Redesigning a small helical binder for a DUF6879 domain-containing protein

The target is a DUF6879 domain-containing protein, and the binder is a minibinder.

Target sequence: MPSSVPSFAELLGQTEQSAVHLELRDFYAPTERFEAWRRGERIDWEDRESWWHPYDQLIADTVARGVAIRRTRVVSEPVSEYIRWEHYVTHANVTAGEQVRWLPRRLTTNIPLPGNDFWLFDTTLLRVHHFSGDGVVVEDEITADAETVKLCFTAFEVVWKRAIPHHLYEI

Starting binder, the first working design: MLSAEDAVKIFLKYREARKLLRNGKISEETFERIIKYFQENSNDEEKIKKFLKMSIEEMKKFLESL

Folding the sequences together gives this model.
Amino acid sequence: MPSSVPSFAELLGQTEQSAVHLELRDFYAPTERFEAWRRGERIDWEDRESWWHPYDQLIADTVARGVAIRRTRVVSEPVSEYIRWEHYVTHANVTAGEQVRWLPRRLTTNIPLPGNDFWLFDTTLLRVHHFSGDGVVVEDEITADAETVKLCFTAFEVVWKRAIPHHLYEI
Amino acid sequence: MLSAEDAVKIFLKYREARKLLRNGKISEETFERIIKYFQENSNDEEKIKKFLKMSIEEMKKFLESL
Repeated sequence: MPSSVPSFAELLGQTEQSAVHLELRDFYAPTERFEAWRRGERIDWEDRESWWHPYDQLIADTVARGVAIRRTRVVSEPVSEYIRWEHYVTHANVTAGEQVRWLPRRLTTNIPLPGNDFWLFDTTLLRVHHFSGDGVVVEDEITADAETVKLCFTAFEVVWKRAIPHHLYEI
Repeated sequence: MLSAEDAVKIFLKYREARKLLRNGKISEETFERIIKYFQENSNDEEKIKKFLKMSIEEMKKFLESL
């Protein structure tokens, strides 16, 4: 039986105008790729086939349809080791066609932020990520509640306007 | 509370309405009234579910009867 909650790929495939993603944590559960990087392994960026993931292809196809994809990462400085790795791999996101920006958390004192990371599709549908205290995704919440959507999108836009484009953000 | 499935149906209905607006098959006024109905009645699960069962043409007629 398929899940009653559509996959990210399904939602993105139905998106016509924009998808925006707000990331609020300094830590997410470690992956094999992160641990490899910690051990000193590095990506051969010149060998695209070696690192081009189905996710990157999905993003590239979506952007090719004219959908704007924006990601903002709110981070505490000095950045965590996990965020240093995320900064390193963000080249893949940008190559796939995402617009990525960074906002130091010290610059958010006067911004009301939602409590959770999310994707917002066409400014109408939220996919909210509920993380455990250890950074593991426990649940994704799907909602079109008008008030919640408005609050999340407003916060995203304020953060986006203040945030630093990836190619200008040095750690 | 509306289910995740109902939220997705709202999302897809917005997509359908936006396509019709872009193609000139409904007016901006009709599009805005459809969106406003979803927004103003977001707390009324019964009204939303009934509205979701309508086609865009049925929605237009329903809204005109209000």

Structures and outcomes here are both computed; no binding has been measured.

Q: The first mutant carries Ala4Gly, Ala7Leu, Phe11Ile and Arg15Tyr, all on the binder's first helix. Ala4 packs on the target's Ile142, and Ala7 on Ile142, Thr143 and Ala144. Phe11 sits against Gln14, Phe121, Asp122 and Leu125. Arg15 packs on Gln14 and Glu16, hydrogen-bonds to the backbone of Gln14 and forms a salt bridge with Glu16. What happens when all four change?

A: The mutant is predicted to destabilize the complex severely, so the working design stays. The model no longer places the binder with confidence, so the new contacts can't be read. Losing Arg15's positive charge beside Glu16 may contribute, but the four mutations can't be separated.

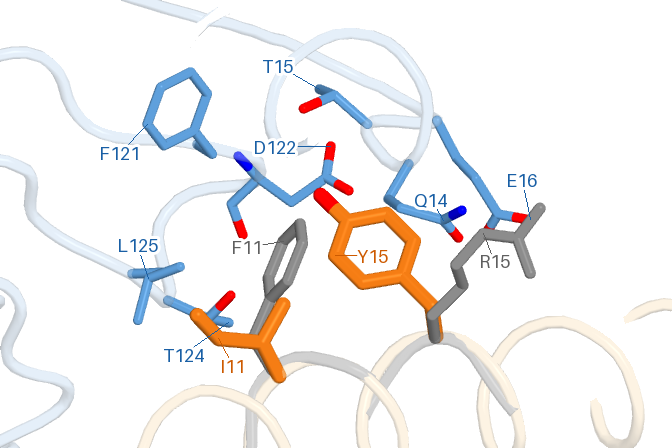
Phe11Ile and Arg15Tyr near target residues Gln14, Glu16, Phe121 and Leu125, with the old side chains gray, the new ones orange, the target's residues blue, and the mutant laid onto the earlier pose. The close-ups each come from a single predicted structure, whose polar contacts are dashed; the text follows the consensus of the predictions, so the two can differ.

Q: Next come Ala7Leu, Val8Ala, Arg15Lys and Ser42Arg. In the working design, Val8 packs on the target's Pro6, while Ser42, in a loop, only grazes Asp145. Ala7 and Arg15 have the contacts described above. Does keeping a positive charge at position 15 preserve the complex?

A: No. This mutant also scores far below the working design, which is kept, and its docking is too uncertain to interpret. Lysine preserves the charge at position 15, so charge there is evidently not enough to rescue this combination. A bulkier residue at position 7 may be a problem, though nothing here isolates it.

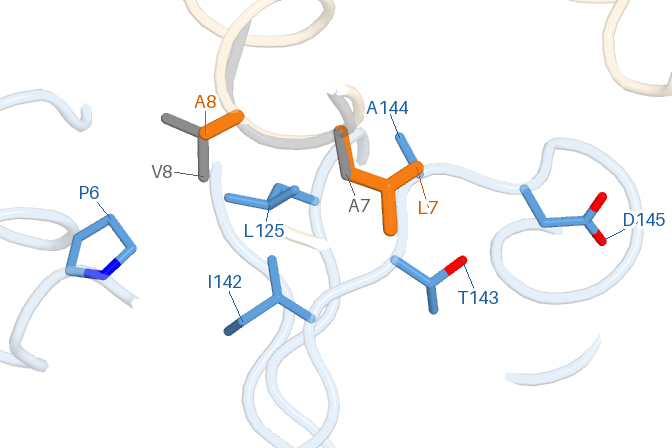
Ala7Leu and Val8Ala near target residues Pro6, Ile142, Thr143 and Ala144, with the mutant laid onto the earlier pose.

Q: A third mutant combines Ala7Ile, Phe11Tyr, Gln39Phe and Ser42Pro. Gln39, on the second helix, packs on the target's Ala146. Can the interface take a larger residue at 7, a hydroxyl at 11 and an aromatic ring at 39?

A: It is predicted to destabilize the complex by a large margin, and the working design is unchanged. No reliable set of contacts emerges. Tyrosine keeps the aromatic ring of Phe11 but adds a polar group, which may suit the greasy neighbors Phe121 and Leu125 less well; the other three mutations could matter as much.

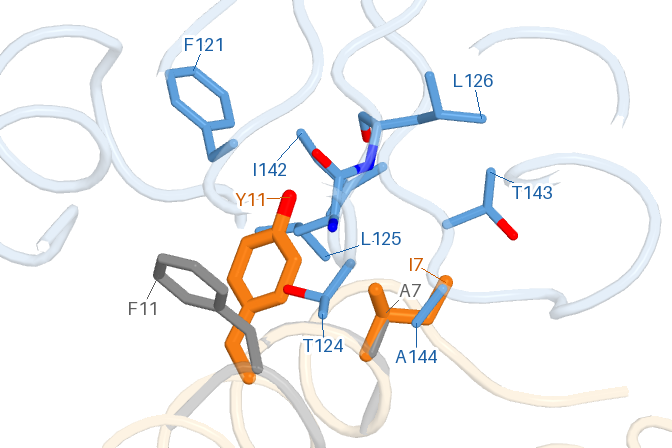
Phe11Tyr and Ala7Ile near target residues Phe121, Leu125, Ile142 and Ala144, with the mutant laid onto the earlier pose.

Q: Ile10Val and Glu40Asp are both conservative. Ile10 packs on the target's Ala144, and Glu40 has no steady contact with the target. Do such small trims matter?

A: Hardly: the mutant scores level with the working design, which is retained. Val10 still packs on Ala144, and Asp40 remains without a steady contact. Ser42 now packs on Ala146 and hydrogen-bonds to its backbone. Valine is only slightly smaller than isoleucine and just as nonpolar, which probably explains why position 10 tolerates it.

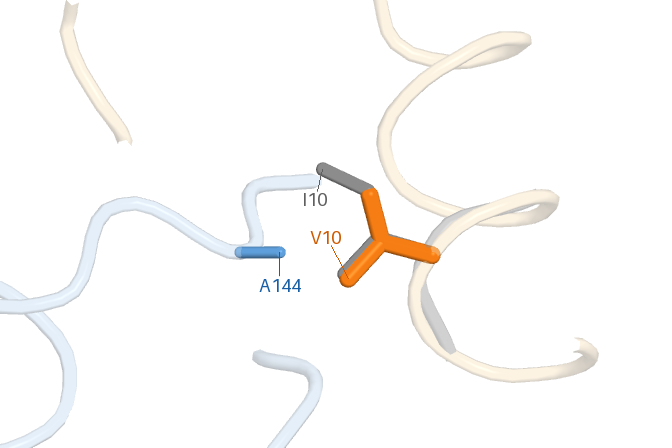
Ile10Val beside the target's Ala144.

Q: Ala4Gly, Phe11Ile, Leu12Ala and Gln39Phe make up the next mutant. Leu12 packs on the target's Gln14; the other three start from the contacts already given. Can the first helix give up this much side chain?

A: The score falls far below that of the working design, which carries on unchanged. The predicted pose is not dependable. Three of the mutations shrink side chains that touch the target, so lost packing is a plausible cause, with no way to divide the blame.

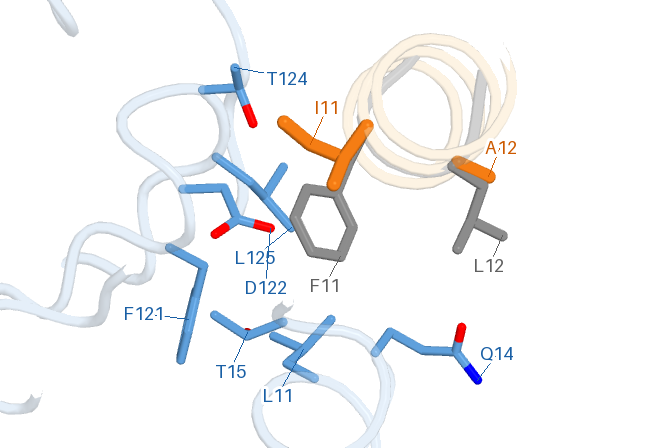
Phe11Ile and Leu12Ala near target residues Leu11, Gln14, Phe121 and Leu125, with the mutant laid onto the earlier pose.

Q: Leu12Asn and Arg15Tyr alter two neighbors that both touch the target's Gln14, and Arg15 also pairs with Glu16. What do a polar residue at 12 and an uncharged ring at 15 do?

A: Together they are predicted to destabilize the complex strongly, and the working design stands. The model gives no trustworthy contacts. Tyrosine cannot replace arginine's salt bridge with Glu16, a likely part of the loss, but Leu12Asn may share responsibility.

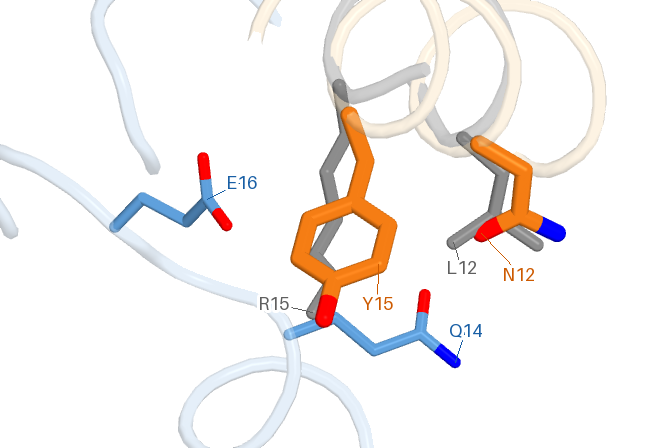
Arg15Tyr and Leu12Asn near target residues Gln14 and Glu16.

Q: This mutant has Ala7Ser, Phe11Tyr, Arg22Asn and Gln39Tyr. Arg22 forms a salt bridge with the target's Glu16, and the other three have the contacts given earlier. Is a small polar residue acceptable at position 7 in this company?

A: The combination scores far below the working design, so nothing is carried forward. Its interface can't be read with confidence. Asparagine has no charge to offer Glu16, which may hurt, but the mutant doesn't show which change matters most.

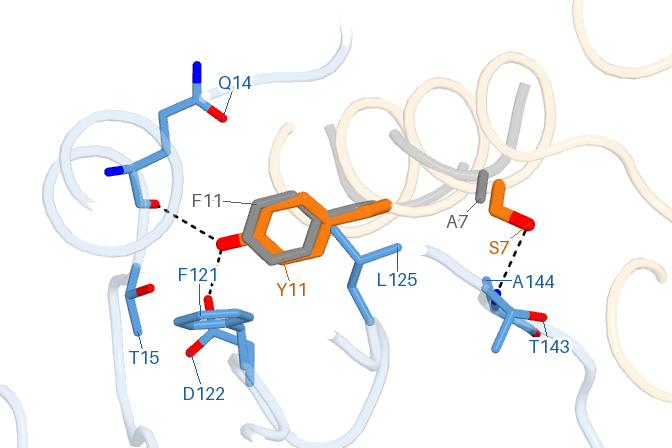
Phe11Tyr and Ala7Ser near target residues Gln14, Phe121, Leu125 and Thr143.

Q: Asn43Arg, Glu45Pro, Lys50Ala and Leu63Ala move away from the first helix. Asn43 merely brushes the target's Asp145, and the other three make no steady contact. Can an arginine at 43 find a partner?

A: It can, yet the mutant scores about the same as the working design, which remains in place. Arg43 packs on Asp145 and Glu147 and forms salt bridges with both, as its positive charge would suggest. Phe38 also comes to pack on Ala144. The contacts don't explain why these additions bring no gain.

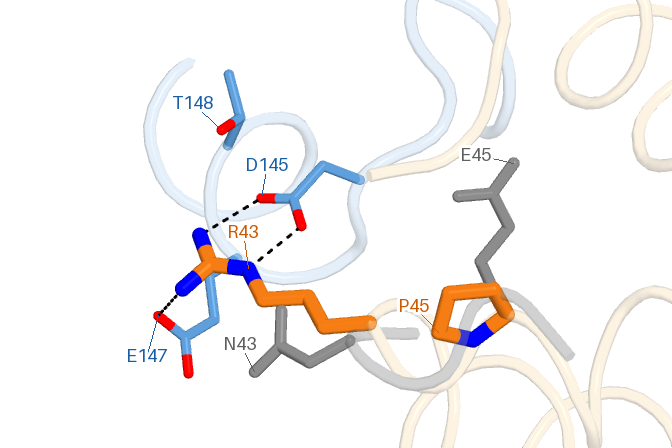
Asn43Arg and Glu45Pro near target residues Asp145, Glu147 and Thr148.

Q: Here the mutations are Glu5Ser, Ala7Val, Tyr14Glu and Arg18Lys. Glu5 has no steady contact, and Tyr14 packs on the target's Thr124. Arg18 packs on Gln17 and Asp122 and forms salt bridges with Glu16 and Asp122. What does this mixture do?

A: It is predicted to be heavily destabilizing, and the working design continues. The pose is too uncertain for a reading of contacts. Adding a negative charge at 14, near a target patch containing Glu16 and Asp122, may be unfavorable, but three other mutations come with it.

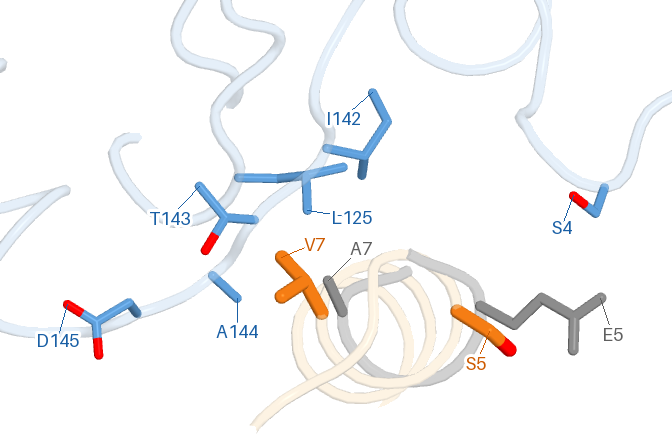
Ala7Val and Glu5Ser near target residues Leu125, Ile142, Thr143 and Ala144, with the mutant laid onto the earlier pose.

Q: Ile10Val returns, now paired with Arg18Phe. Does an aromatic ring work where Arg18 meets Glu16, Gln17 and Asp122 on the target?

A: The pair scores far below the working design, which is kept, and no dependable pose results. Since Ile10Val was tolerated alongside Glu40Asp, suspicion falls on Arg18Phe: phenylalanine cannot form salt bridges with Glu16 or Asp122.

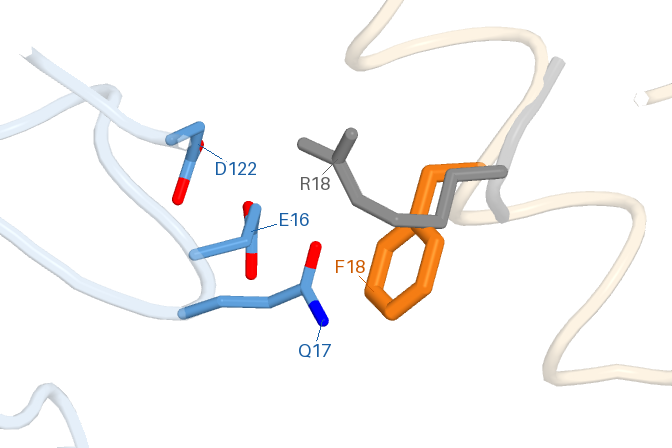
Arg18Phe near target residues Glu16, Gln17 and Asp122.

Q: Val8Leu and Leu12Ile exchange one nonpolar residue for another. Val8 packs on the target's Pro6 and Leu12 on Gln14. Does side-chain shape matter here?

A: The mutant is predicted to destabilize the complex, though less drastically than most of those above, and the working design stays. Leu8 still packs on Pro6, but Ile12 has no steady contact with the target. The lost contact with Gln14 is a likely contributor.

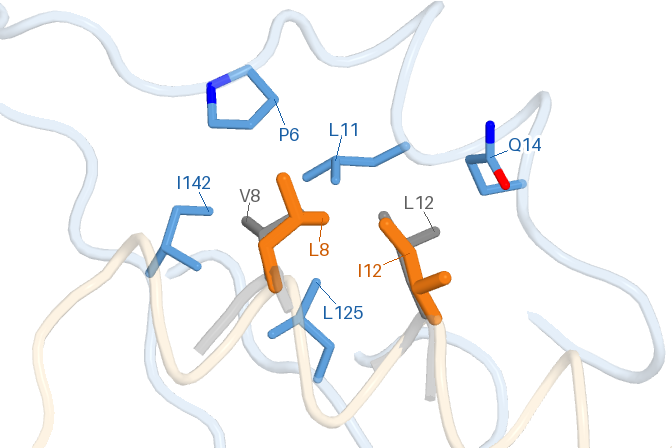
Val8Leu and Leu12Ile near target residues Pro6, Leu11, Gln14 and Ile142.

Q: Ala7Val and Phe11Leu affect two residues facing the strands of the target, with Ala7 on Ile142, Thr143 and Ala144, and Phe11 on Gln14, Phe121, Asp122 and Leu125. Can leucine stand in for phenylalanine beside a larger residue at 7?

A: Not in this pairing, which scores far below the working design and is set aside. The model offers no confident contacts. Leucine is nonpolar but lacks an aromatic ring, so weaker packing is possible; Ala7Val could equally be responsible.

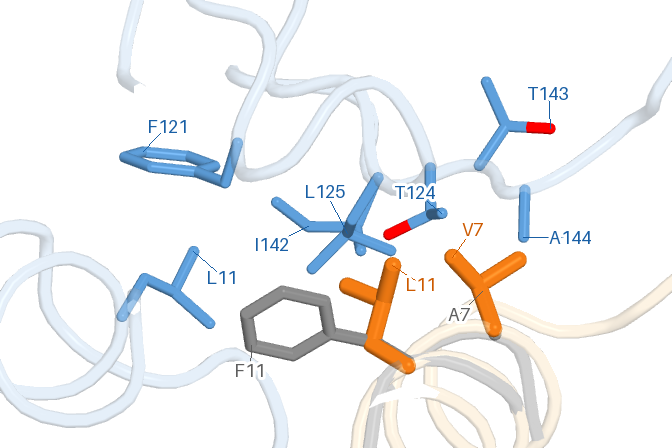
Phe11Leu and Ala7Val near target residues Phe121, Leu125, Ile142 and Ala144, with the mutant laid onto the earlier pose.

Q: Tyr14Leu, Glu16Asp, Lys19Arg and Phe38Gln come together. Tyr14 packs on the target's Thr124, while the binder's Glu16, Lys19 and Phe38 have no steady contact. What does this set change?

A: It is predicted to stabilize the complex, and all four mutations carry forward in the new working design. Leu14 still packs on Thr124. Arg19 packs on the target's Glu16 and forms a salt bridge with it, while Gln38 hydrogen-bonds to the backbone of Ala144. Ser42 also packs on Ala146 and hydrogen-bonds to its backbone. In exchange, Arg15 loses its hydrogen bond and salt bridge, and Arg18 its salt bridge with Glu16. The new polar contacts may outweigh those losses, but no single mutation can take the credit.

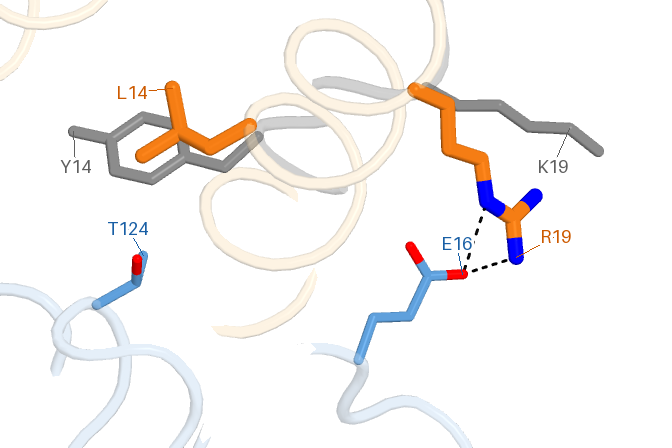
Lys19Arg and Tyr14Leu near target residues Glu16 and Thr124.

Q: On this new background come Ile10Lys, Arg19Asn, Arg22Ser and Asn43Lys. Ile10 packs on the target's Ala144, Arg19 pairs with Glu16, and Arg22 and Asn43 only skim Glu16 and Asp145. Can hydrogen bonds replace greasy packing and charge?

A: The mutant scores far below the working design, which is unchanged. Lys10 hydrogen-bonds to the backbone of Ala144 and Asn19 to Glu16, but Ser22 and Lys43 have no steady contact. Elsewhere, Ala7 loses Ile142, Gln38 loses its hydrogen bond and Gln39 loses Ala146, while Met1 gains packing on Asp145. Losing the charge pairing at 19 probably costs something, though the damage is spread widely.

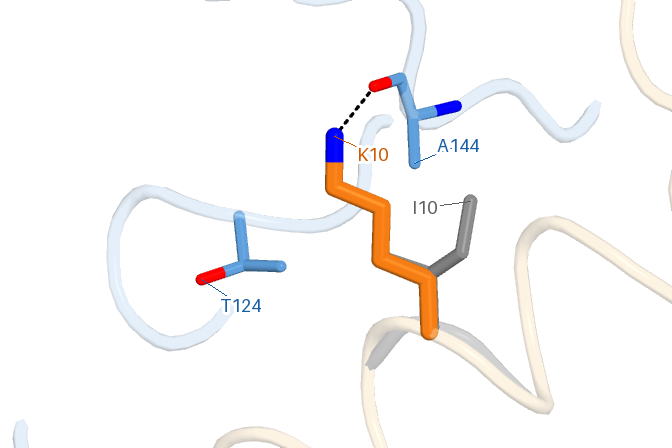
Ile10Lys near target residues Thr124 and Ala144.

Q: Ala7Leu, Leu12Met, Arg18Val and Arg22Lys are next. Arg18 now packs on and hydrogen-bonds to the target's Gln17 and forms a salt bridge with Asp122. Ala7 and Leu12 keep their original contacts, and Arg22 barely reaches Glu16. How does the binder accommodate these?

A: It shifts its pose and is predicted to be far less stable, so the working design remains. Leu7 packs on Pro6 and Ile142, Met12 stays on Gln14, Val18 turns to Thr124, and Lys22 hydrogen-bonds to Gln17. Ile10 loses Ala144 and Arg19 loses Glu16. The larger residue at 7 may help push the helix out of place, but that is only an inference.

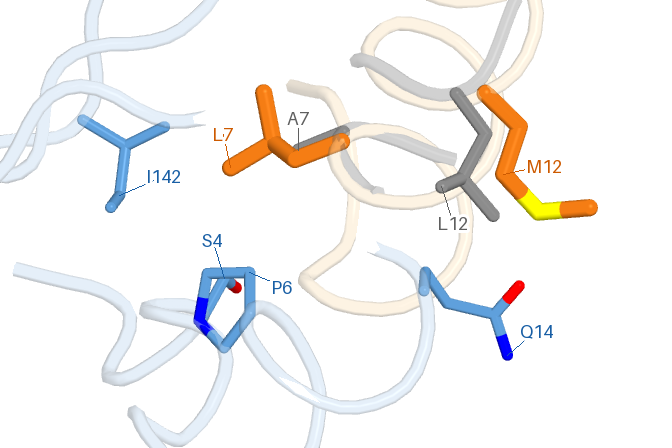
Ala7Leu and Leu12Met near target residues Pro6, Gln14 and Ile142, with the old binder laid onto the new pose.

Q: Ala4Val, Arg18Met, Arg22Ser and Gln38Met trade mostly polar residues for nonpolar ones. Ala4 packs on the target's Ile142, Gln38 hydrogen-bonds to the backbone of Ala144, and Arg18 and Arg22 are as just described. Is nonpolar packing enough?

A: Apparently not: the score drops far below the working design, which is kept. Val4 still packs on Ile142, and Met18 packs on Glu16, Gln17 and Asp122, but Ser22 and Met38 make no steady contact. Ala7 loses Ile142, and Ser42 loses its hydrogen bond to Ala146. Methionine cannot supply Arg18's charge for Asp122, a probable part of the cost.

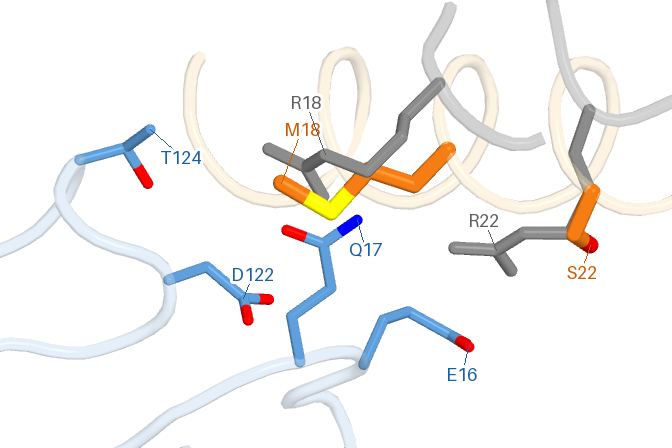
Arg18Met and Arg22Ser near target residues Glu16, Gln17, Asp122 and Thr124.

Q: Gln38Trp and Asn43Arg target the second helix and the loop after it. Gln38 hydrogen-bonds to the backbone of the target's Ala144, and Asn43 barely meets Asp145. Can a large aromatic and a positive charge work side by side?

A: Yes, by prediction: the pair scores above the working design and replaces it. Trp38 keeps the hydrogen bond to the backbone of Ala144 and also packs on Thr124, Ala146 and Val149. Arg43 packs on Asp145 and Glu147 and forms salt bridges with both. Tryptophan's larger surface probably helps, since Asn43Arg made the same contacts earlier without a gain, though in different company.

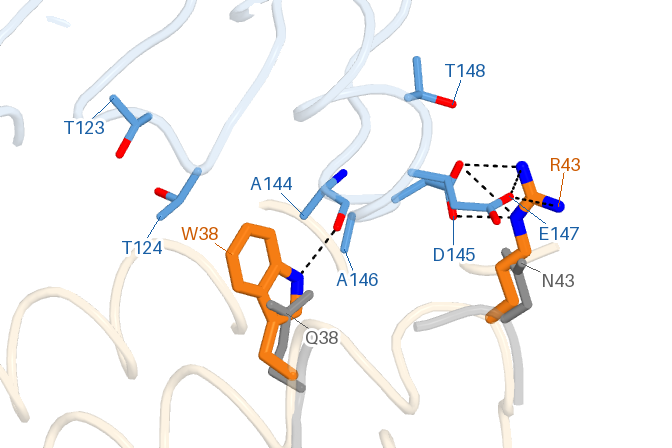
Gln38Trp and Asn43Arg near target residues Thr124, Ala144, Asp145, Ala146 and Glu147.

The best design overall is this last one, predicted to be far better than the start. It carries Tyr14Leu, Glu16Asp, Lys19Arg, Phe38Trp and Asn43Arg.

Best design: MLSAEDAVKIFLKLRDARRLLRNGKISEETFERIIKYWQENSRDEEKIKKFLKMSIEEMKKFLESL

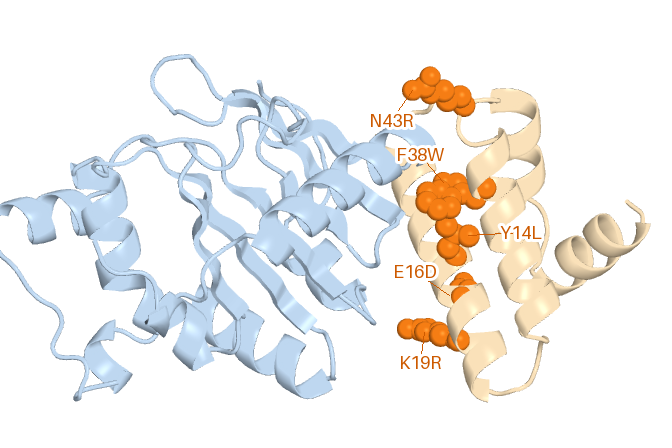
The whole complex, with the target in pale blue, the binder in pale orange, and the side chains that differ from the start as orange spheres.

What does this target want from a binder? The predictions favor a first helix with small alanines at 4 and 7, near Ile142, and phenylalanine at 11, near Phe121 and Leu125. Every replacement tried at these three positions sits in a heavily destabilized mutant, but always with other mutations, so the case is strong rather than settled. Leucine at 12 is the safest choice beside Gln14. Position 10 wants a nonpolar residue for Ala144, and valine appears to serve about as well as isoleucine.

Around the target's Glu16, Gln17 and Asp122, the predictions favor arginine at 15, 18, 19 and 22. Avoid uncharged replacements, especially at 18; lysine at 15 or 18 also appears only in poor combinations. Leucine works at 14 against Thr124.

On the second helix, tryptophan at 38 is favored for combining broad packing with a hydrogen bond, while glutamine at 39 is best left alone. In the loop, keep serine at 42 for Ala146 and use arginine at 43 for Asp145 and Glu147, though its own contribution remains uncertain.